Client: An arginine on one of the target's helices is met by a cluster of acidic side chains from my 64-residue minibinder. The target is a bacterial BolA family transcriptional regulator.

The target sequence is: MTMAATIEDKLTAALSPERLEVEDQSHQHAGHAGAREGGESHFAVIIVADIFQGMSRLARQRLVNETLQVELAGAIHALSIRAITPDEVR

The starting binder is: QDYLTVEQEKNGNKLIMELEFEDDVLDLHQYIIDPKGFKPGKFSFKDYDKGFDLLEKKLKEKEQ

In silico complex, binder last:
């Protein structure tokens, strides 16, 4: 299972998002300081979920980080998070 | 665009956590700077959790 698939599975199971986008951005950081380390180290997440309703924006991102704590302590080198409610998308 | 950034250093590596404000959207960017290209003693979840506490403090200061 790829790291992107792991992130997707864990966020889906924990947060029941209406929409989830996980992008592996590792190739965009290849080269100089962002040396290739086997790929799958840089990710961007856009997650739309009802569970964020009534939560501060920082609290939403803390919740995403908590869900992914094993991955953040391991292979993830960079993670960008956009956490929004369905009403904010409309 | 406005940014709030916090930085922690551990064993020569840096953990950067950055809030980017774009109208009604808040993005969090998290990344590790490893200038020597090896990763002894990577950051733990407690380090990320501390980073959120620091960001929250800076955010409250900005709102005042």
């Amino acid at each position: 299972m790829t790291m992107a698939a792991t992130i997707e599975d864990k966020l889906t199971a924990a947060l029941s998002p209406e929409r989830l986008e996980v992008e592996d951005q590792s190739h965009q950081h290849a080269g100089h300081a962002g040396a290739r380390e086997g790929g799958e180290s840089h990710f961007a997440v856009i997650i739309v979920a009802d569970i964020f309703q009534g939560m501060s924006r920082l609290a939403r991102q803390r919740l995403v980080n908590e869900t992914l704590q094993v991955e953040l302590a391991g292979a993830i080198h960079a993670l960008s998070i956009r956490a929004i409610t369905p009403d904010e998308v409309r | 665009q406005d940014y709030l950034t916090v930085e922690q250093e551990k064993n020569g590596n840096k953990l950067i956590m950055e809030l980017e404000f774009e109208d009604d959207v808040l993005d969090l960017h998290q990344y590790i700077i490893d200038p020597k290209g090896f990763k002894p003693g990577k950051f733990s979840f407690k380090d990320y959790d501390k980073g959120f506490d620091l960001l929250e403090k800076k955010l409250k200061e900005k709102e005042q």

How do they fit together?

Consultant: Every structure and outcome here is computed, not measured. That arginine is the target's Arg62, which forms salt bridges with Asp49, Asp53 and Glu56 on the binder's helix. Nearby, the binder's Phe52 lies against the target's Leu58, Gln61, Arg62 and Asn65. The binder's third strand also pairs with a target strand and its adjoining loop: binder Leu28, Gln30 and Ile32 make backbone hydrogen bonds with target Ile81, Leu79 and His77, respectively.

Client: With that design as the current lead, does the L26Y/Y48W mutant bind more or less avidly?

Consultant: Apparently neither; predicted binding looks unchanged. On the binder's third strand, Tyr26 keeps leucine's contact with target Arg57 and its backbone hydrogen bond to target Gln61. On the binder's helix, Trp48 rests on target Leu72 as tyrosine does. The larger rings find no new partners, and binder Leu28 loses its packing against target Ile81. Neither mutation is kept.

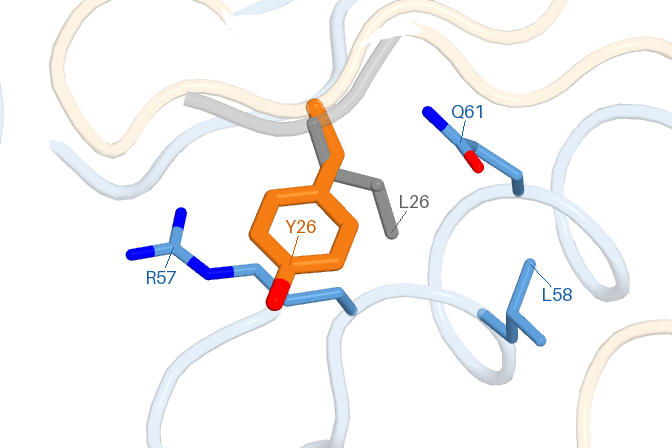
L26Y beside target Arg57, Leu58 and Gln61, with the old side chain gray, the new one orange and the target's residues blue. Throughout, dashed lines are the polar contacts of just the one model drawn; a bond that most other predictions lack is treated as absent in the text.

Client: Does I32L favour or disfavour binding?

Consultant: It strongly disfavours predicted binding and is dropped. The binder's Ile32 secures one end of the strand pairing through backbone hydrogen bonds to target His77, and with leucine the binder cannot be placed reliably. Isoleucine branches next to the backbone, which suits a strand, so it may hold those bonding groups in position better.

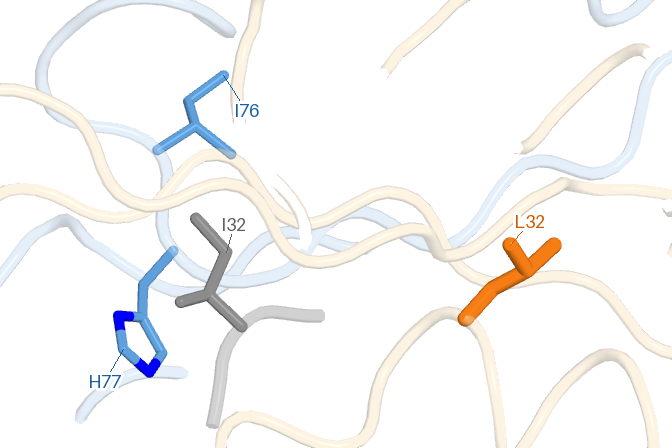
I32L with the designs superposed, near target Ile76 and His77.

Client: Where does E20R/F38D land relative to the current lead?

Consultant: On par in the predictions, so the lead stands. Binder positions 20, on the second strand, and 38, in a loop, have no stable contact with the target before or after, which may explain why such drastic changes are tolerated. Elsewhere, binder His29 trades its hydrogen bond to target Ser80 for simple packing.

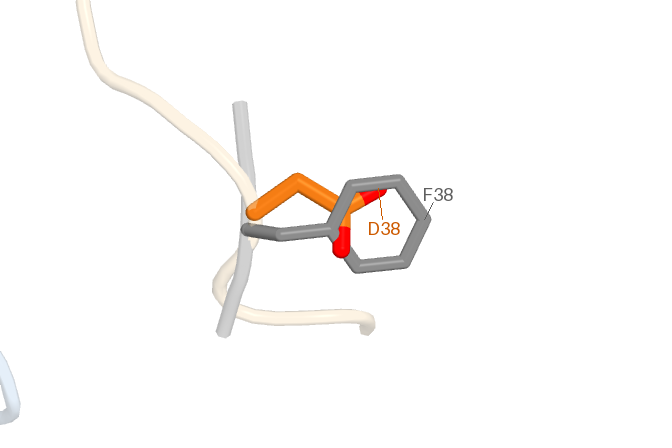
F38D, with no target residue near enough to draw.

Client: True or false: K39N/F52H binds less tightly than the current lead.

Consultant: False; modelled binding is roughly equal. In the binder's loop, Lys39 only grazes target Glu37 and His77, and Asn39 has no lasting partner. The binder's His52 still covers target Leu58, Arg62 and Asn65, though not Gln61, suggesting that a smaller, more polar ring can do much of phenylalanine's job. Binder Glu56 loses its salt bridge, while binder Gln30 gains packing against target Leu79. The lead is unchanged.

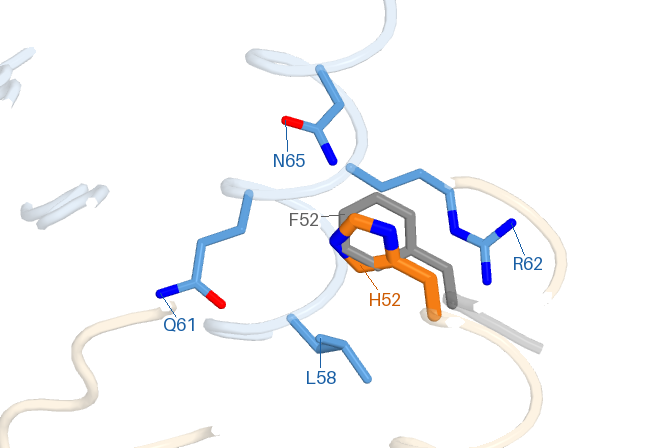
F52H among target Leu58, Gln61, Arg62 and Asn65.

Client: How does Q30F/F45K change binding?

Consultant: It leaves predicted binding as is, and is not adopted. At binder position 30, phenylalanine keeps the backbone pairing and exchanges glutamine's hydrogen bond to target Asn65 for nonpolar contact with target Leu72 and Leu79. On the binder's helix, Phe45 touches target Asn65, Glu66 and Gln69, whereas Lys45 keeps only Gln69, adding a backbone hydrogen bond to it. Binder Asp49 also loses its salt bridge. Gains and losses may cancel.

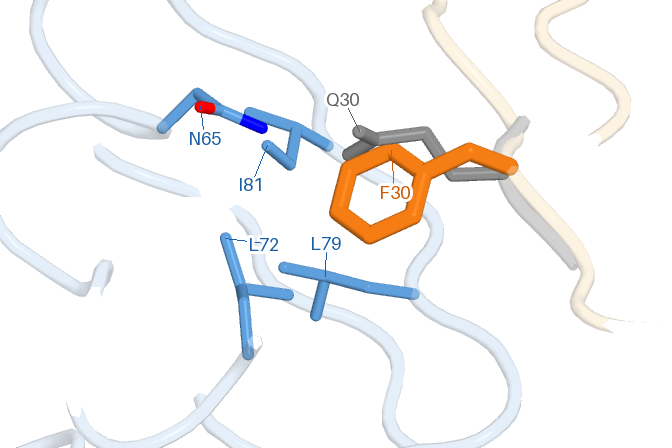
Q30F with target Asn65, Leu72, Leu79 and Ile81.

Client: Does L28S reduce the binder's affinity?

Consultant: Yes, it reduces predicted affinity, so leucine stays. The binder's Leu28 nestles against target Gln61 and Ile81 and pairs with the latter's backbone. Serine holds none of these contacts, and the binder sits differently. A small polar group probably cannot fill that space between the target's helix and strand.

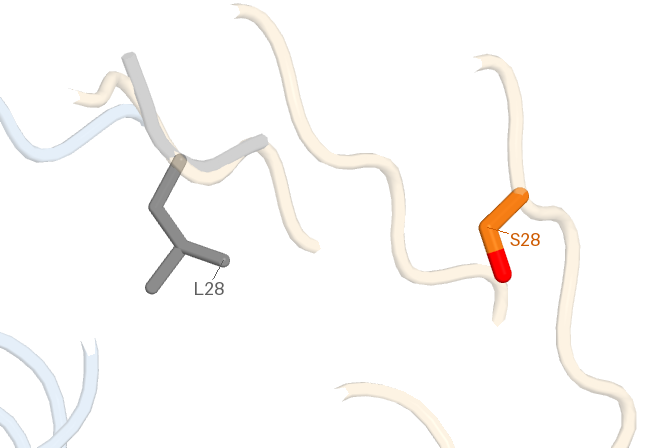
L28S with the binders superposed and no target residue within drawing range.

Client: After L28Q, is binding more or less avid?

Consultant: Less avid, the predictions suggest, and it too is discarded. Glutamine is longer than serine, yet the contacts with target Gln61 and Ile81 again vanish and the binder shifts. That points to a need for nonpolar character rather than reach alone.

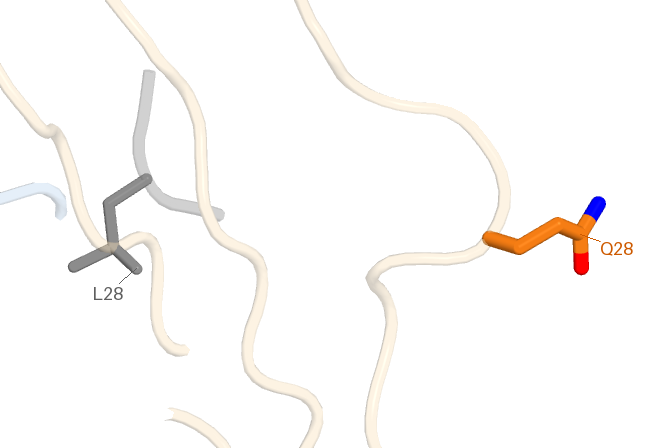
L28Q with the binders overlaid and no target residue close enough to show.

Client: Does D49Y/E56W favour or disfavour binding?

Consultant: It heavily disfavours modelled binding and is rejected. The binder's Asp49 and Glu56 both form salt bridges with target Arg62, and Glu56 also leans on target Leu58. With aromatics at both helix positions, no dependable arrangement emerges. Lost charge pairing, added bulk or both could be responsible, and neither mutation can be blamed alone.

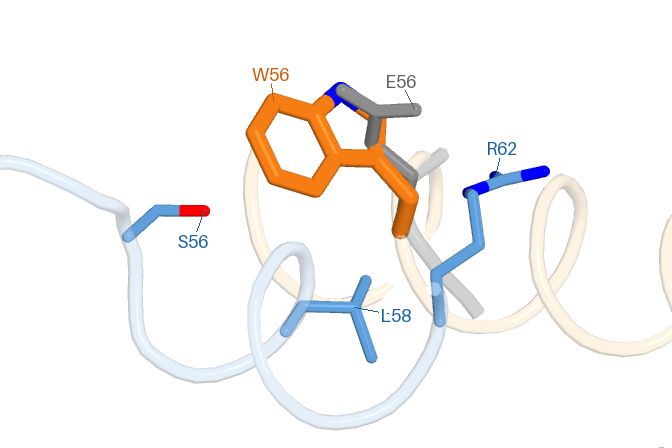
E56W with the designs superposed, near target Ser56, Leu58 and Arg62.

Client: Where does L26K/L28V land against the current lead?

Consultant: Below it in predicted binding, so both leucines remain. The binder docks differently, with its position 26 losing target Arg57 and Gln61, and its position 28 losing target Gln61 and Ile81. Lysine may be repelled by that arginine, or valine may be too short; this mutant cannot separate the two.

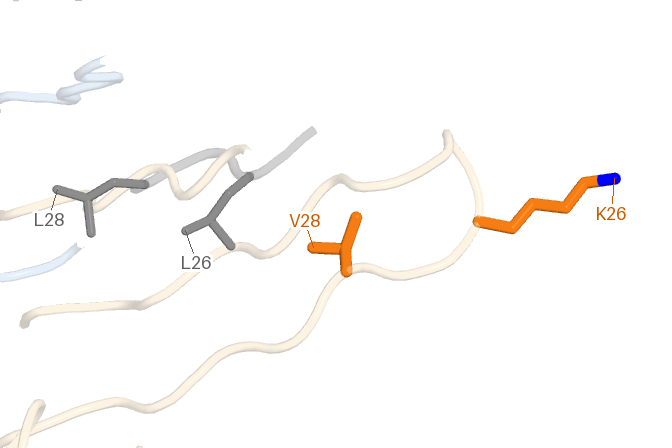
L26K/L28V with the binders superposed and no target residue near enough to draw.

Client: True or false: L55A binds less tightly than the current lead.

Consultant: False; computed binding is about equal, and the lead stays. Alanine at this binder helix position still touches target Leu58, as leucine does. Binder Leu19 loses contact with that residue while binder Leu26 gains it, so neighbours seem able to share the work of covering it.

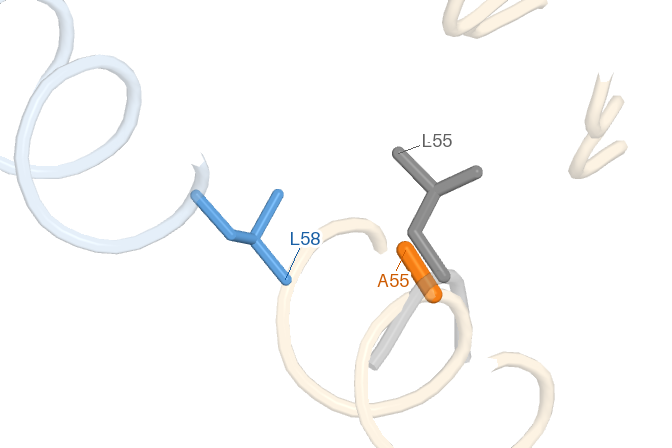
L55A next to target Leu58.

Client: Briefly, how does Q30I/D49S change binding?

Consultant: It boosts predicted binding, and this mutant becomes the current lead. The binder's Ile30 gives up the hydrogen bond to target Asn65 but keeps the backbone pairing with target Leu79. The binder's Ser49 only brushes target Arg62, losing aspartate's salt bridge but also removing a negative charge near target Glu66. Binder Tyr48 gains packing on target Asn65 and a hydrogen bond to the backbone of target Leu72, and the backbone of binder Phe52 bonds to Arg62, although binder Leu28 loses packing against target Ile81. A strand-favouring residue and reduced repulsion are both plausible causes.

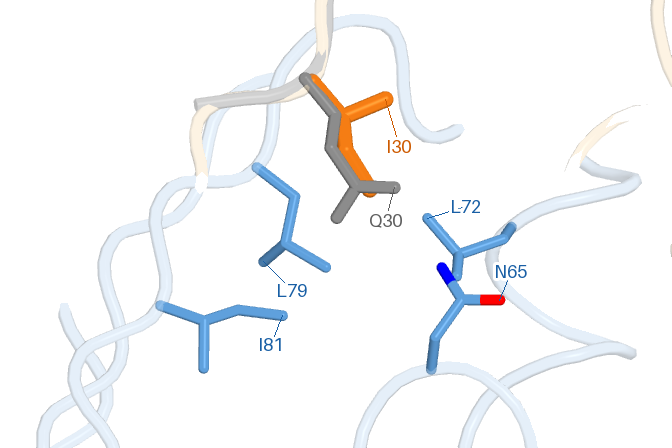
Q30I with target Asn65, Leu72, Leu79 and Ile81.

Client: Does adding L26M reduce affinity?

Consultant: No, it raises predicted affinity and is carried forward. The binder's Met26 lies along target Arg57 and keeps the backbone hydrogen bond to target Gln61, just as leucine does, so the contacts do not explain the gain. Perhaps the flexible, unbranched chain fits the surface more comfortably.

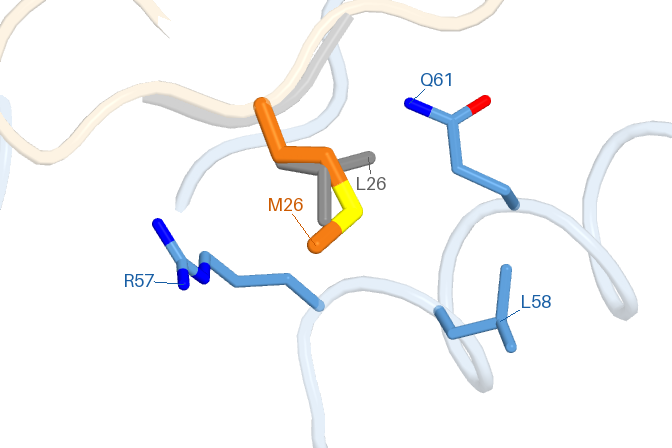
L26M beside target Arg57, Leu58 and Gln61.

Client: After H29N/E56Y, does it bind more or less avidly?

Consultant: Neither, by prediction, so the lead holds. On the binder's strand, Asn29 preserves histidine's hydrogen bond to target Ser80. The binder's Tyr56 stays against target Leu58 but lacks the salt bridge to target Arg62, which also loses its bond to the backbone of binder Phe52. An acid at 56 appears dispensable here.

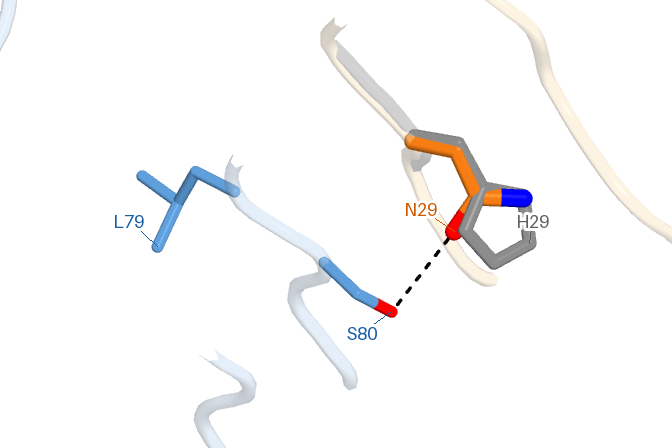
H29N near target Leu79 and Ser80.

Client: Does D53H favour or disfavour binding?

Consultant: It is predicted to do neither, and aspartate stays. The salt bridge from binder Asp53 to target Arg62 gives way to a glancing histidine contact, and the backbone bond from binder Phe52 again disappears. This salt bridge seems to add little by itself, as is common where water competes for the charges.

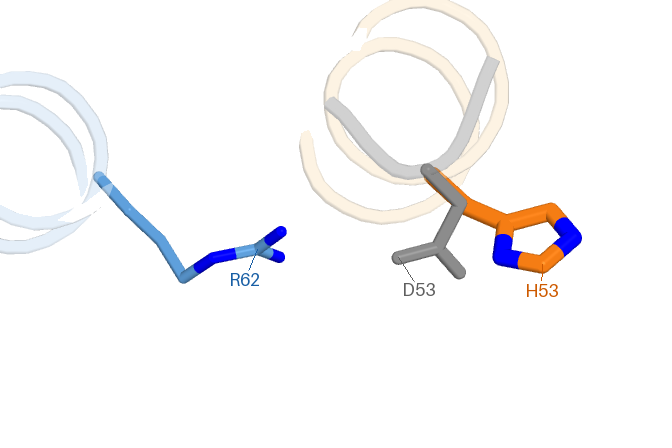
D53H beside target Arg62.

Client: Where does I30F/F38D land relative to the current lead?

Consultant: Below it in the predictions, and it is set aside. The binder's Phe30 keeps the backbone bond to target Leu79 and even adds packing there, while binder position 38 has no stable partner either way, so the contacts leave the loss unexplained. Both substitutions appear in earlier neutral mutants, but phenylalanine now displaces isoleucine instead of glutamine. Isoleucine may suit this strand better, though a cost from F38D cannot be excluded.

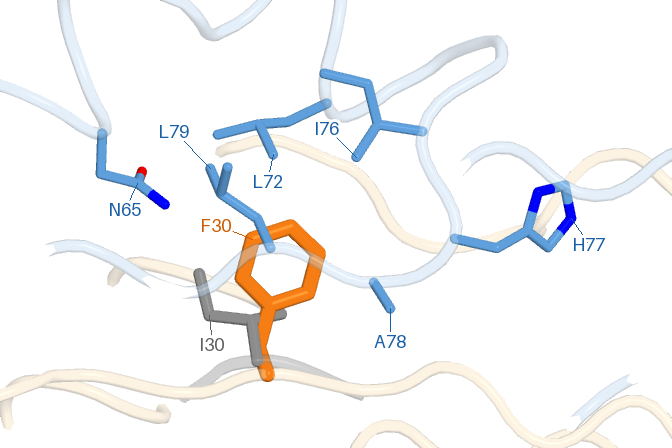
I30F with target Asn65, Leu72, Ile76, His77, Ala78 and Leu79.

Client: True or false: F45P/E61K binds less tightly than the current lead.

Consultant: False; it is predicted to bind more tightly, and both mutations join the lead. The binder's Phe45 touches target Glu66 and Gln69, whereas Pro45 meets only Gln69. Binder position 61, further along the helix, has no steady contact before or after. Binder Leu55 gains contact with target Leu58, while the hydrogen bonds from binder Tyr48 and Phe52 lapse. Proline can suit the start of a helix and lysine its far end, so the benefit may lie in the binder's own shape, from either mutation.

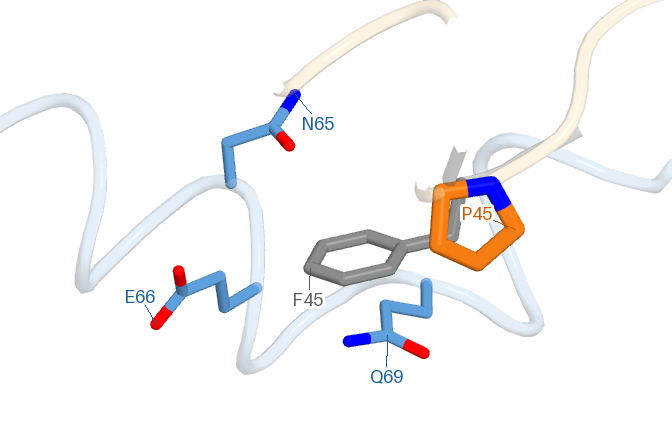
F45P near target Asn65, Glu66 and Gln69.

Client: Does V25D reduce affinity?

Consultant: Yes, it reduces predicted affinity sharply, so valine stays. The binder's Asp25 retains valine's contact with target Arg82 and adds a salt bridge, so the contacts alone would mislead you. Aspartate is a poor strand former and would sit near binder Asp27, which may unsettle the start of the pairing strand.

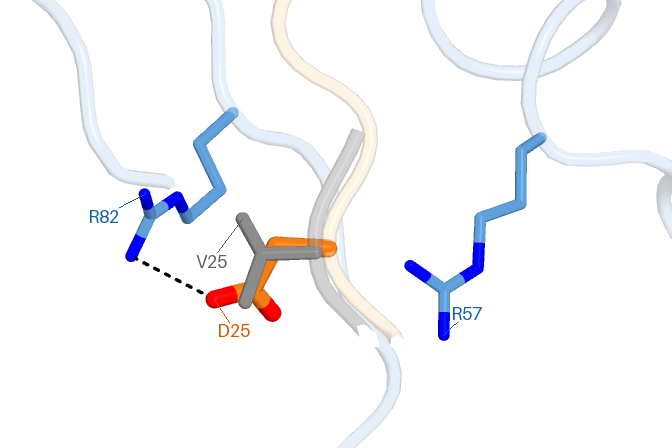
V25D with target Arg57 and Arg82.

Client: How does E18I/K46A change binding?

Consultant: It leaves computed binding as is, and neither mutation is kept. Binder positions 18, on the second strand, and 46, on the helix, make no persistent contact with the target in either form, which probably explains the indifference.

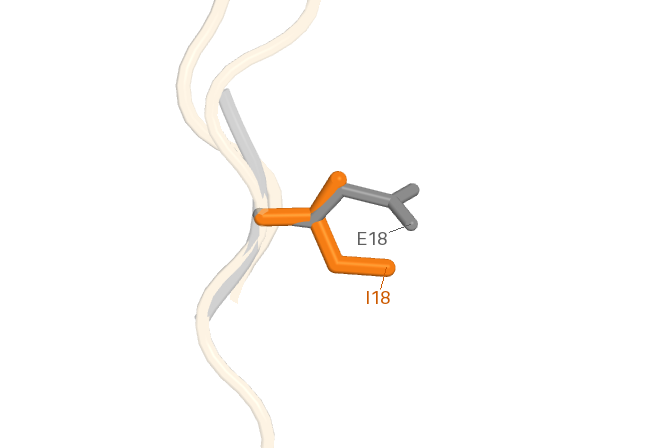
E18I, with no target residue close enough to show.

Client: Which design comes out best overall?

Consultant: The one carrying L26M/Q30I/F45P/D49S/E61K. Its predicted binding is far better than that of the starting design, and its interface is modelled with confidence.

Its sequence is: QDYLTVEQEKNGNKLIMELEFEDDVMDLHIYIIDPKGFKPGKFSPKDYSKGFDLLEKKLKKKEQ

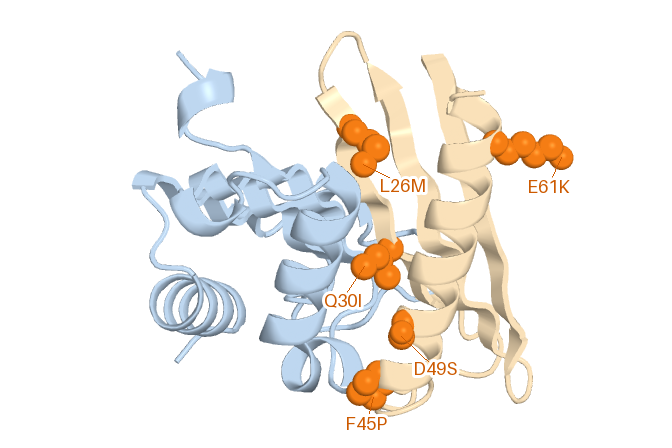
The whole final complex, with the target pale blue, the binder pale orange and the side chains that differ from the start as orange spheres.

Client: So what does this target want from a binder?

Consultant: The predictions favour a well-formed strand whose positions 28, 30 and 32 pair with the backbone of target Ile81, Leu79 and His77. On the binder, they prefer leucine at 28, isoleucine at 32 and probably 30, methionine at 26 against target Arg57 and Leu58, and valine at 25 against target Arg82, with binder Asp27 supplying the salt bridge there.

They also favour a binder helix that covers target Leu58 and presents rings at 48 and 52 to the target's helical face. Serine at 49 and proline at 45 belong to improved mutants, though neither is tested alone. The binder's acids facing target Arg62 look individually replaceable, but large aromatics at both 49 and 56 fare badly. Above all, the predictions argue against polar residues at binder position 28, leucine at 32 and aspartate at 25, even though that aspartate offers a new salt bridge.